# Tuning a nanobody against a helix-turn-helix regulator

The target, a helix-turn-helix transcriptional regulator from Pseudomonadota: MENYSCFALDRTFAALSEPTRRTILNQLVRGQEVTVTELARHLPIKLPTVLKHLNVLTQAGLVEREKRGRTVRVRLTPDPLKEAADWLTRYEGFWTQSLDRLTEIAEAREDAKRSSERKSPPKARGRS

The starting nanobody: EVQLVESGGGLVQAGGSLRLSCVASGITINNHIMAWYRQPPGNERDWVATILGLWTDYADSVKGRFTVSRDNAKNTLYLQMNSLEPEDTATYYCWDMHYRIWGQGTLVTVSS

Folding the sequences together gives this model.
């Protein structure tokens, strides 16, 4: 059952709207799991700030964290990204169709312009 | 039963091309985040490429040479590998992030 009320999708897009959080997610789509330490090593920010971002991602349902001994592992929970992608894909056909129509209008204008030039009094008036 | 089955591996000369397939059964992979990994002989699995919808990303070592794609109608993930180098020799694995399952792998050997 679809659980994408405005709240769930809103949290997903809000989480995605920040560049550092997108960088974190890109790392998680490249791997199975990473430790918080490994993640922080590849970011130009301090650990407390990394943890703030991870909290936002966790609240959006995009990551989960698991303590294993002395380490905390982070992995992607991918369903909200799939649902955001599904939502965007609904509009892909709309934009493609609208761009195709705009292209057809532009080409028709160019064809009409060329036809008008052929029907216009030719330079032959000036040549003759 | 849920499984991923890779195919298309084999022996190829350097500079050659191969297309790997990963057929899913028992699940539908539409809009799943899916990835290709490879395990060179004697090494750990390395990430190769990921696909999410129309978004794709690649390891630096394969960027520009490999293309990941998906055919939802055939429930199949592909990896087109061009300009193969001996360093690309590995067993290639398909991964579905939603079900957290691996395929059995397909061996690619690139000879000089």
């Amino acid at each position: 059952m679809e659980n994408y009320s405005c709240f769930a999708l809103d949290r997903t897009f809000a989480a995605l709207s920040e560049p550092t959080r997108r960088t974190i997610l890109n790392q998680l789509v490249r791997g199975q799991e990473v430790t918080v330490t490994e993640l922080a090593r590849h970011l130009p920010i301090k650990l407390p700030t990394v943890l703030k971002h991870l909290n936002v991602l966790t609240q959006a349902g995009l990551v989960e964290r698991e303590k294993r001994g002395r380490t905390v592992r982070v992995r992607l929970t991918p369903d909200p990204l799939k649902e955001a992608a599904d939502w965007l894909t609904r509009y892909e056909g709309f934009w493609t169709q609208s761009l195709d129509r705009l292209t057809e209008i532009a080409e028709a204008r160019e064809d009409a312009k060329r036809s008008s030039e052929r029907k216009s009094p030719p330079k032959a008036r000036g040549r003759s | 039963e849920v499984q991923l089955v890779e195919s298309g591996g084999g022996l190829v000369q350097a500079g050659g091309s191969l297309r790997l397939s990963c057929v899913a059964s028992g699940i539908t992979i539409n809009n799943h985040i899916m990835a290709w990994y490879r395990q060179p002989p004697g090494n750990e699995r390395d990430w190769v490429a990921t696909i999410l919808g129309l978004w794709t990303d690649y390891a630096d070592s394969v960027k520009g040479r490999f293309t990941v794609s998906r055919d939802n109608a055939k429930n199949t993930l592909y990896l087109q590998m061009n300009s193969l180098e001996p360093e690309d020799t590995a067993t290639y694995y398909c991964w579905d992030m939603h079900y957290r399952i691996w395929g059995q792998g397909t061996l690619v050997t690139v000879s000089s």

The site includes the target's helical residues N26, L28, V29, P78, D79, L81, K82, A85, D86 and T89, the loop from R30 to Q32, and strand residues R75 and L76. Numbering runs sequentially along each chain, without an antibody scheme. All structures and binding changes here come from computer prediction, not from experiment. Each design modifies the running best, initially the starting nanobody, and is compared with it.

## 1. R100T

Binder R100, in CDR3, rests against target R75 despite their like charges. What does R100T do?

Predicted binding is reduced, so the starting nanobody stays. T100 has no consistent target contact, although binder T50 gains packing on target V29. The long arginine's packing may outweigh any repulsion.

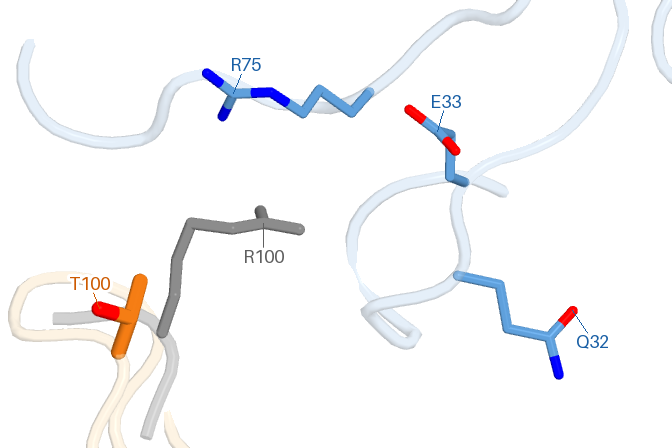
R100T near target Q32, E33 and R75, with the old side chain gray, the new one orange and target residues blue. These views use one predicted model apiece and draw its polar contacts as dashes; the discussion ignores those that don't recur across predictions.

## 2. L52F

In CDR2, binder L52 lies against target L81. How does L52F compare?

It is predicted to bind better and becomes the running best. F52 keeps L81 and also reaches target A85, while binder I33 trades target L81 for V29. The larger ring probably covers this nonpolar helical surface more fully.

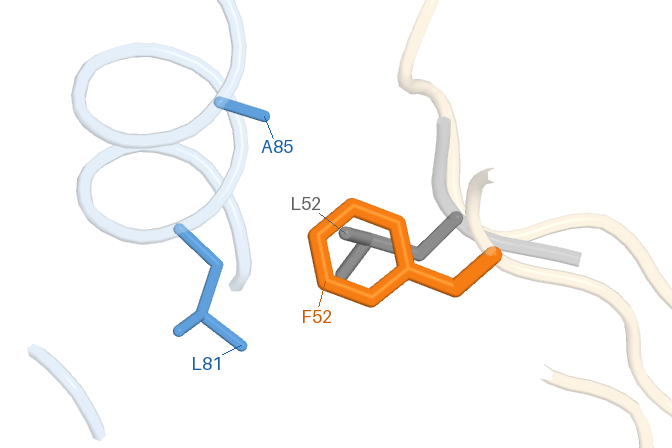
L52F beside target L81 and A85.

## 3. D57N

Binder D57, in CDR2, forms a salt bridge with target R30. What follows from D57N, which keeps the shape but removes the charge?

The result is a predicted loss, and the substitution is dropped. N57 only grazes R30, and binder R100 loses a hydrogen bond to the target's L76 backbone. Asparagine seems to give up the salt bridge without replacing it.

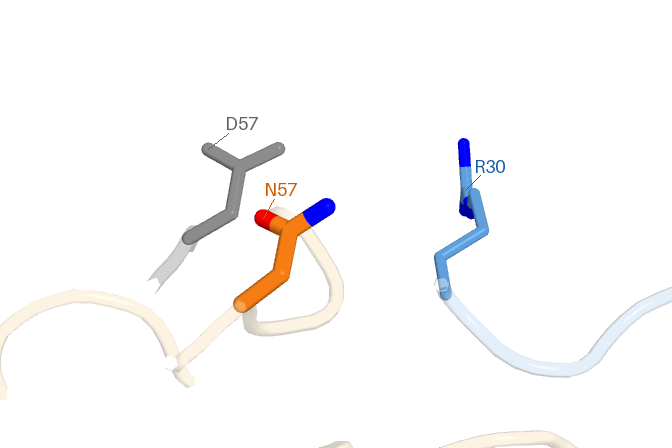
D57N beside target R30.

## 4. D57W

What if the same aspartate, paired with target R30, gives way to a large aromatic side chain in D57W?

Predicted binding is improved, making this the running best. W57 packs against target V29, which binder I33 and W55 no longer touch, and binder K63 is no longer close to the like-charged target R30. Broad nonpolar contact apparently more than repays the lost salt bridge.

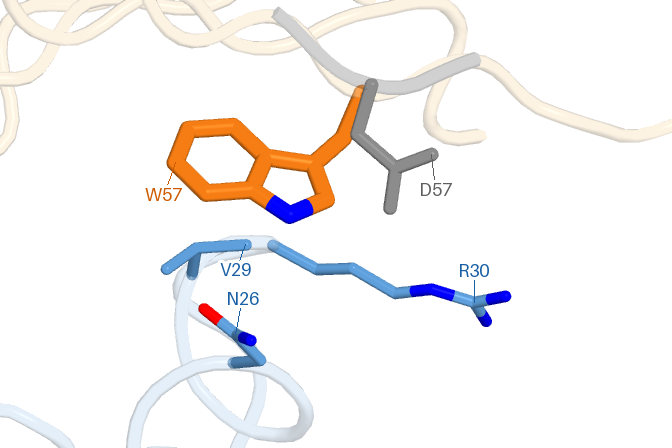
D57W with target N26, V29 and R30.

## 5. N31Q, I33L and M97K

In CDR1, binder N31 touches target A85 and hydrogen-bonds to D86, while binder I33 meets target P78. In CDR3, M97 contacts target V29, L76 and P78. How do N31Q, I33L and M97K fare together?

The design is predicted to bind far worse and is set aside. The model cannot place it reliably on the target. A lysine charge among nonpolar residues is a plausible cause, but the three effects cannot be separated.

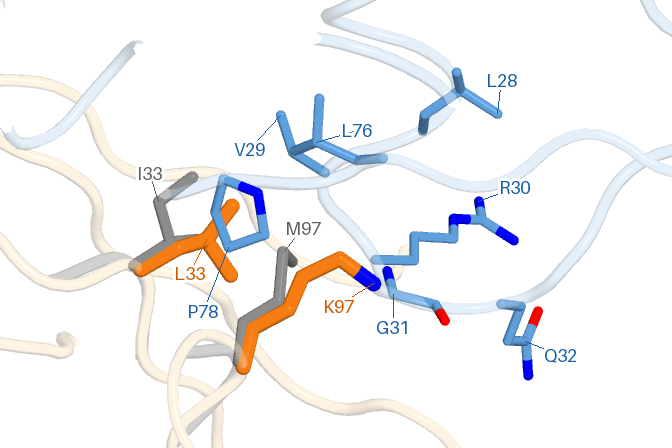
M97K and I33L laid onto the earlier design's pose, near target V29, L76 and P78.

## 6. F52L, W57D and H98F

Binder F52 covers target L81 and A85, and binder W57 covers target V29. H98, in CDR3, sits against target P78 and K82 and hydrogen-bonds to D79. What comes of F52L, W57D and H98F?

A large predicted loss leaves the running best in place, and no dependable binding arrangement emerges. Two substitutions undo earlier gains, so the drop cannot be assigned to H98F alone. Still, this is the starting nanobody plus H98F, which hints that histidine's hydrogen bond matters.

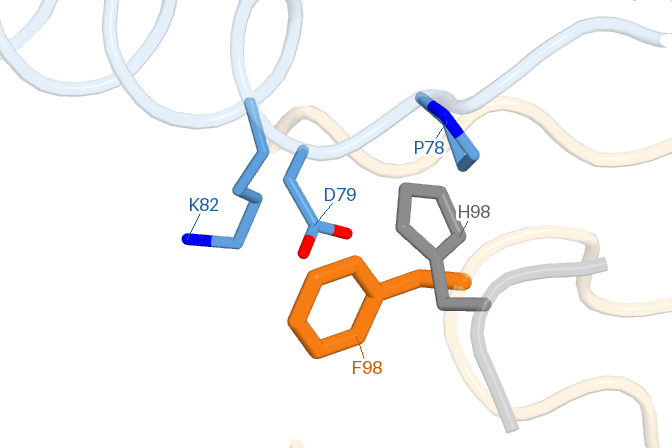
H98F beside target P78, D79 and K82.

## 7. N31I

Binder N31 touches target A85 and hydrogen-bonds to D86. What is the effect of N31I alone?

The nanobody is predicted to bind much more weakly, so N31 stays. The binder shifts on the target, with I31 lying against target K82 and D86. Isoleucine cannot hydrogen-bond through its side chain and probably suits these charged neighbors poorly.

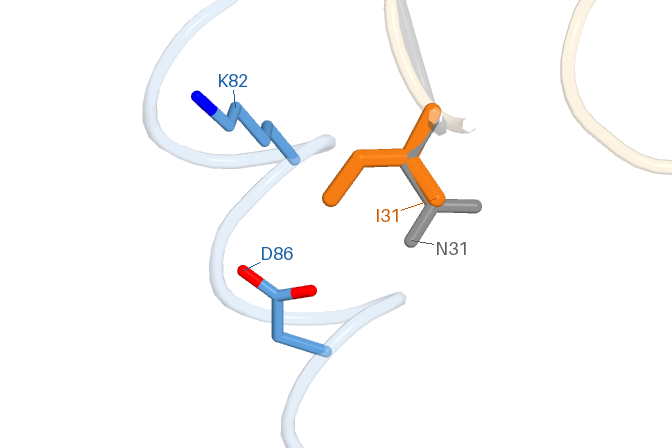
N31I near target K82 and D86, with the old binder laid onto the new pose.

## 8. M97S

Binder M97 reaches across target V29, L76 and P78. How does the small, polar replacement M97S perform?

It is predicted to destabilize the complex greatly and is not kept. S97 merely brushes P78, though binder W102 picks up contact with target Q32. Serine is likely too short to fill the nonpolar space that methionine occupies.

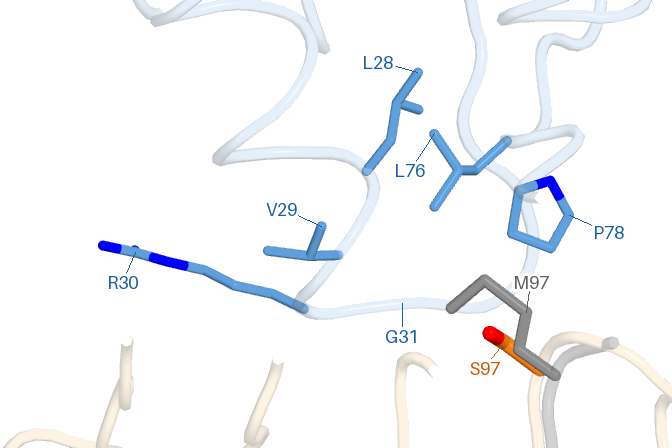
M97S with target V29, L76 and P78.

## 9. N31W, I33V and R100I

Binder N31 contacts target A85 and D86, and binder I33 contacts target P78. Binder R100 lies along target R75 and hydrogen-bonds to the L76 backbone. What happens with N31W, I33V and R100I?

Predicted binding is sharply reduced, and the running best stands. The nanobody's placement is too uncertain to read contacts from. Earlier losses at positions 31 and 100 make both suspects, but no substitution here is tested alone.

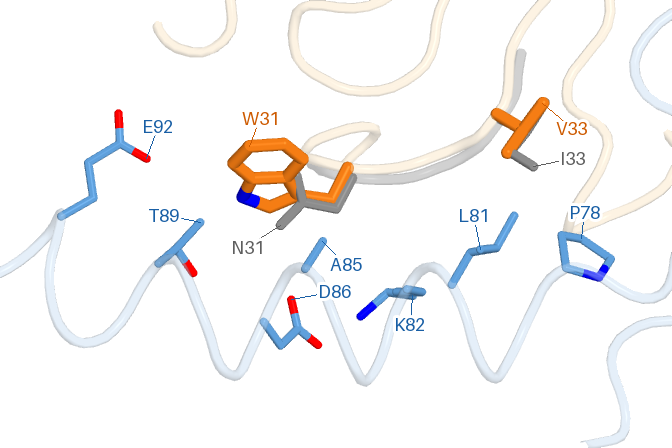
N31W and I33V near target P78, K82, A85 and D86.

## 10. H98Y

Binder H98 packs against target P78 and K82 while hydrogen-bonding to D79. Where does H98Y leave the complex?

This design is predicted to bind worse, so histidine is retained. Y98 touches D79 and K82 but lacks the hydrogen bond and the P78 contact. Binder I33 also loses target P78, and binder R100 stops packing on target R75. The longer ring may fit poorly where histidine both packs and bonds.

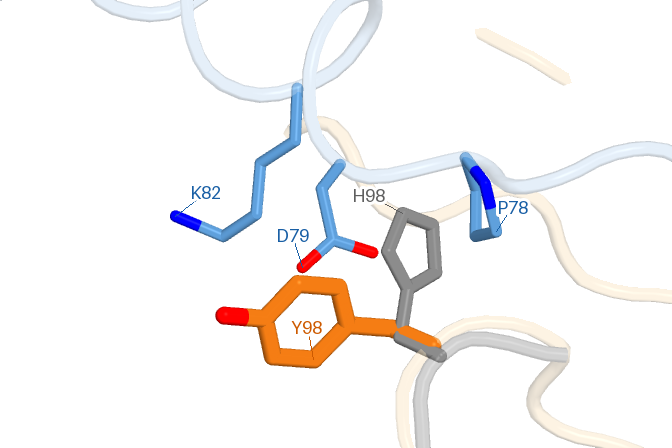
H98Y beside target P78, D79 and K82.

## 11. T50A

Binder T50, in CDR2, touches target V29 and hydrogen-bonds to its backbone. What does trimming it with T50A change?

The substitution brings a predicted loss and is discarded. A50 hardly reaches V29, the binder shifts, and its framework residue Y37 loses a hydrogen bond to the target's R30 backbone. Threonine's hydroxyl probably helps hold the nanobody in register.

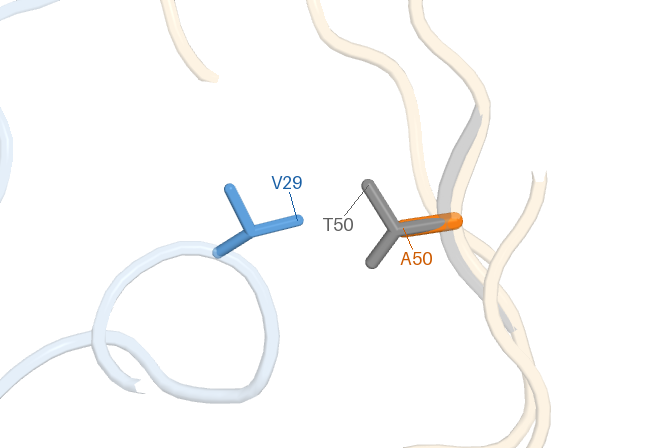
T50A beside target V29, with the old binder laid onto the new pose.

## 12. N30W, H98W and R100D

Binder N30, in CDR1, only skims target K82. Binder H98 contacts target P78, D79 and K82, and binder R100 contacts target R75 and L76. How do N30W, H98W and R100D work out?

The combination is predicted to bind far more weakly and is not carried forward. No trustworthy pose results. Aspartate might in principle attract R75, but any such benefit is hidden, and the blame cannot be apportioned.

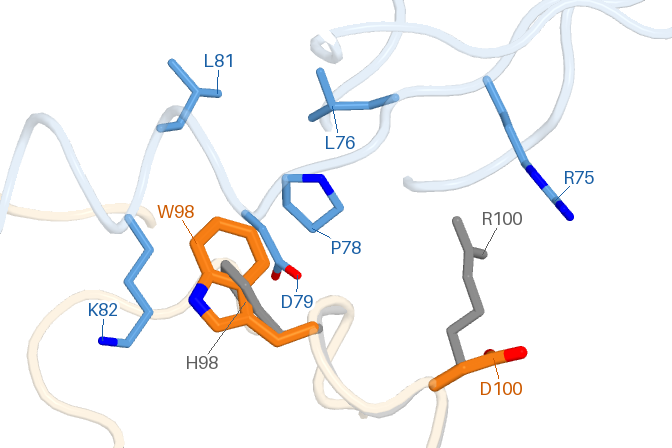
H98W and R100D laid onto the earlier design's pose, near target R75, P78, D79 and K82.

## 13. W57L

Binder W57 rests on target V29. What happens when W57L puts a smaller nonpolar side chain there?

Predicted binding is greatly reduced, so tryptophan remains. L57 makes only glancing contact with target N26 and V29, while binder W95 and W102 gain contact with target Q32. Being nonpolar seems insufficient here without tryptophan's reach.

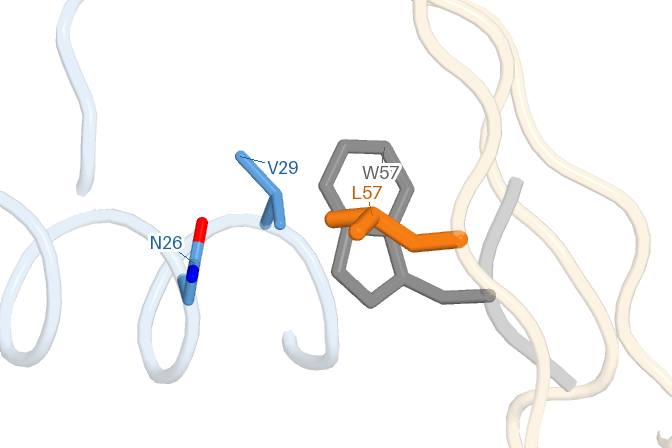
W57L beside target N26 and V29.

## 14. H32R, W55F and Y99K

Binder H32, in CDR1, leans on target K82. Neither W55 in CDR2 nor Y99 in CDR3 touches the target consistently. What do H32R, W55F and Y99K yield?

Together they give a predicted gain and form the new running best. R32 still packs against K82, and F55 and K99 have no lasting target contact. Binder M97 now touches target G31, and binder R100 hydrogen-bonds to that glycine's backbone. CDR3 may be settling more closely, but the substituted residues' own contacts do not explain the gain, and none can be credited alone.

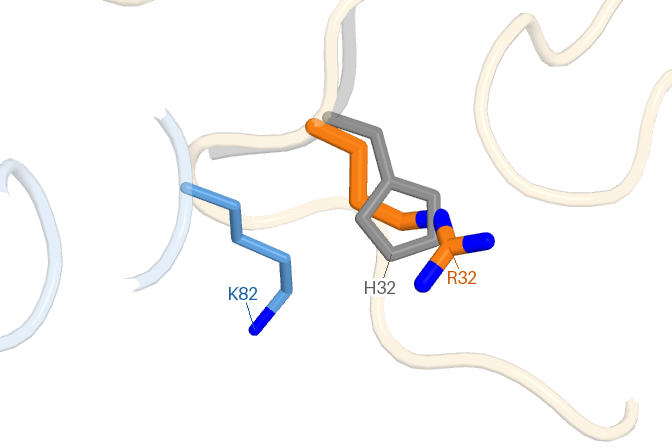
H32R beside target K82.

## 15. I33P

Binder I33 sits against target P78. How does the interface respond to I33P?

The substitution is predicted to destabilize the complex severely and is left out. The model finds no convincing way to seat the nanobody. Proline restricts the backbone and removes its amide hydrogen, so it may distort the end of CDR1.

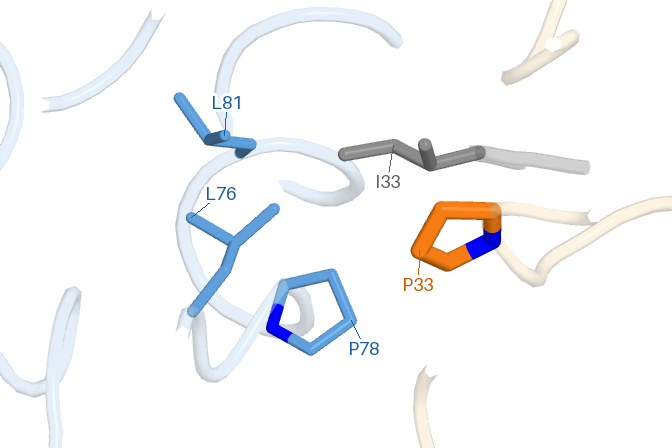
I33P near target L76, P78 and L81.

## 16. W57I

With binder W57 lying on target V29, what does the branched side chain of W57I do?

The outcome is a large predicted loss, and the running best holds. I57 packs against target N26 instead of V29, and binder M97 and R100 lose their contacts with target G31. Like leucine, isoleucine appears unable to replace the broad ring.

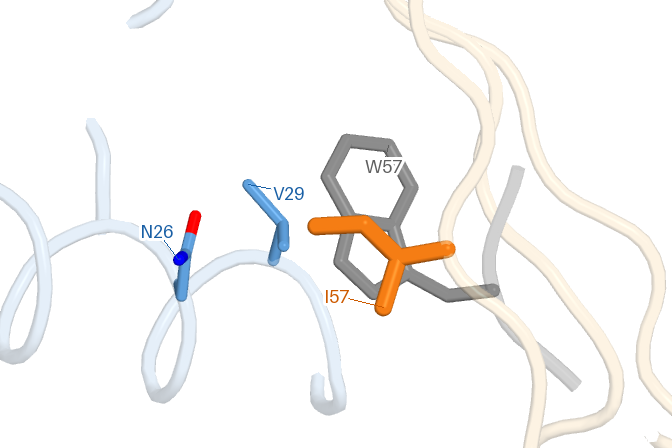
W57I beside target N26 and V29.

## What this target wants

The best design overall is design 14, which carries H32R, L52F, W55F, D57W and Y99K: EVQLVESGGGLVQAGGSLRLSCVASGITINNRIMAWYRQPPGNERDWVATIFGLFTWYADSVKGRFTVSRDNAKNTLYLQMNSLEPEDTATYYCWDMHKRIWGQGTLVTVSS

It is predicted to bind far better than the starting nanobody, and its interface is modelled with confidence.

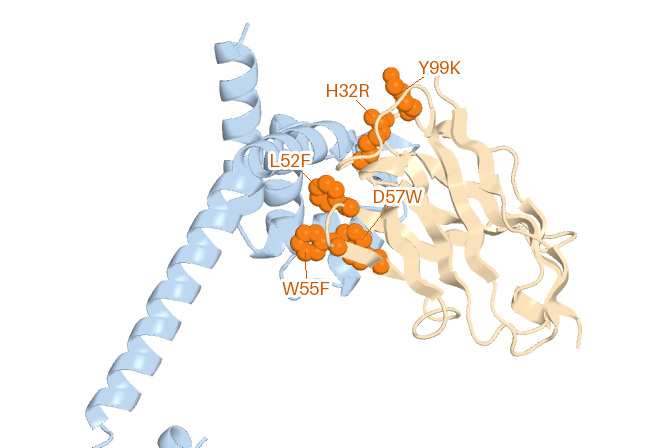
The whole final complex, with the target pale blue, the binder pale orange and side chains that differ from the start as orange spheres.

The predictions favor generous coverage of the target's nonpolar surface. That means phenylalanine at binder position 52 over target L81 and A85, tryptophan at 57 over target V29, and a long nonpolar methionine at 97 among target V29, L76 and P78. Binder I33 adds packing on target P78.

Around that core, they favor compact hydrogen-bonding side chains: binder N31 for target D86 and T89, H98 for target D79, and T50 for the target's V29 backbone. Binder R100 does better than threonine despite the neighboring target R75. Framework Y37 and W47 meet target R30, and binder W95 meets target G31, but these positions go untested. R32, F55 and K99 are supported only as a set.

The predictions argue against leucine, isoleucine or asparagine at binder position 57, serine at 97 and proline at 33. They also disfavor giving up the hydrogen bonds at 31, 50 and 98, whether for a smaller side chain or a bulkier one.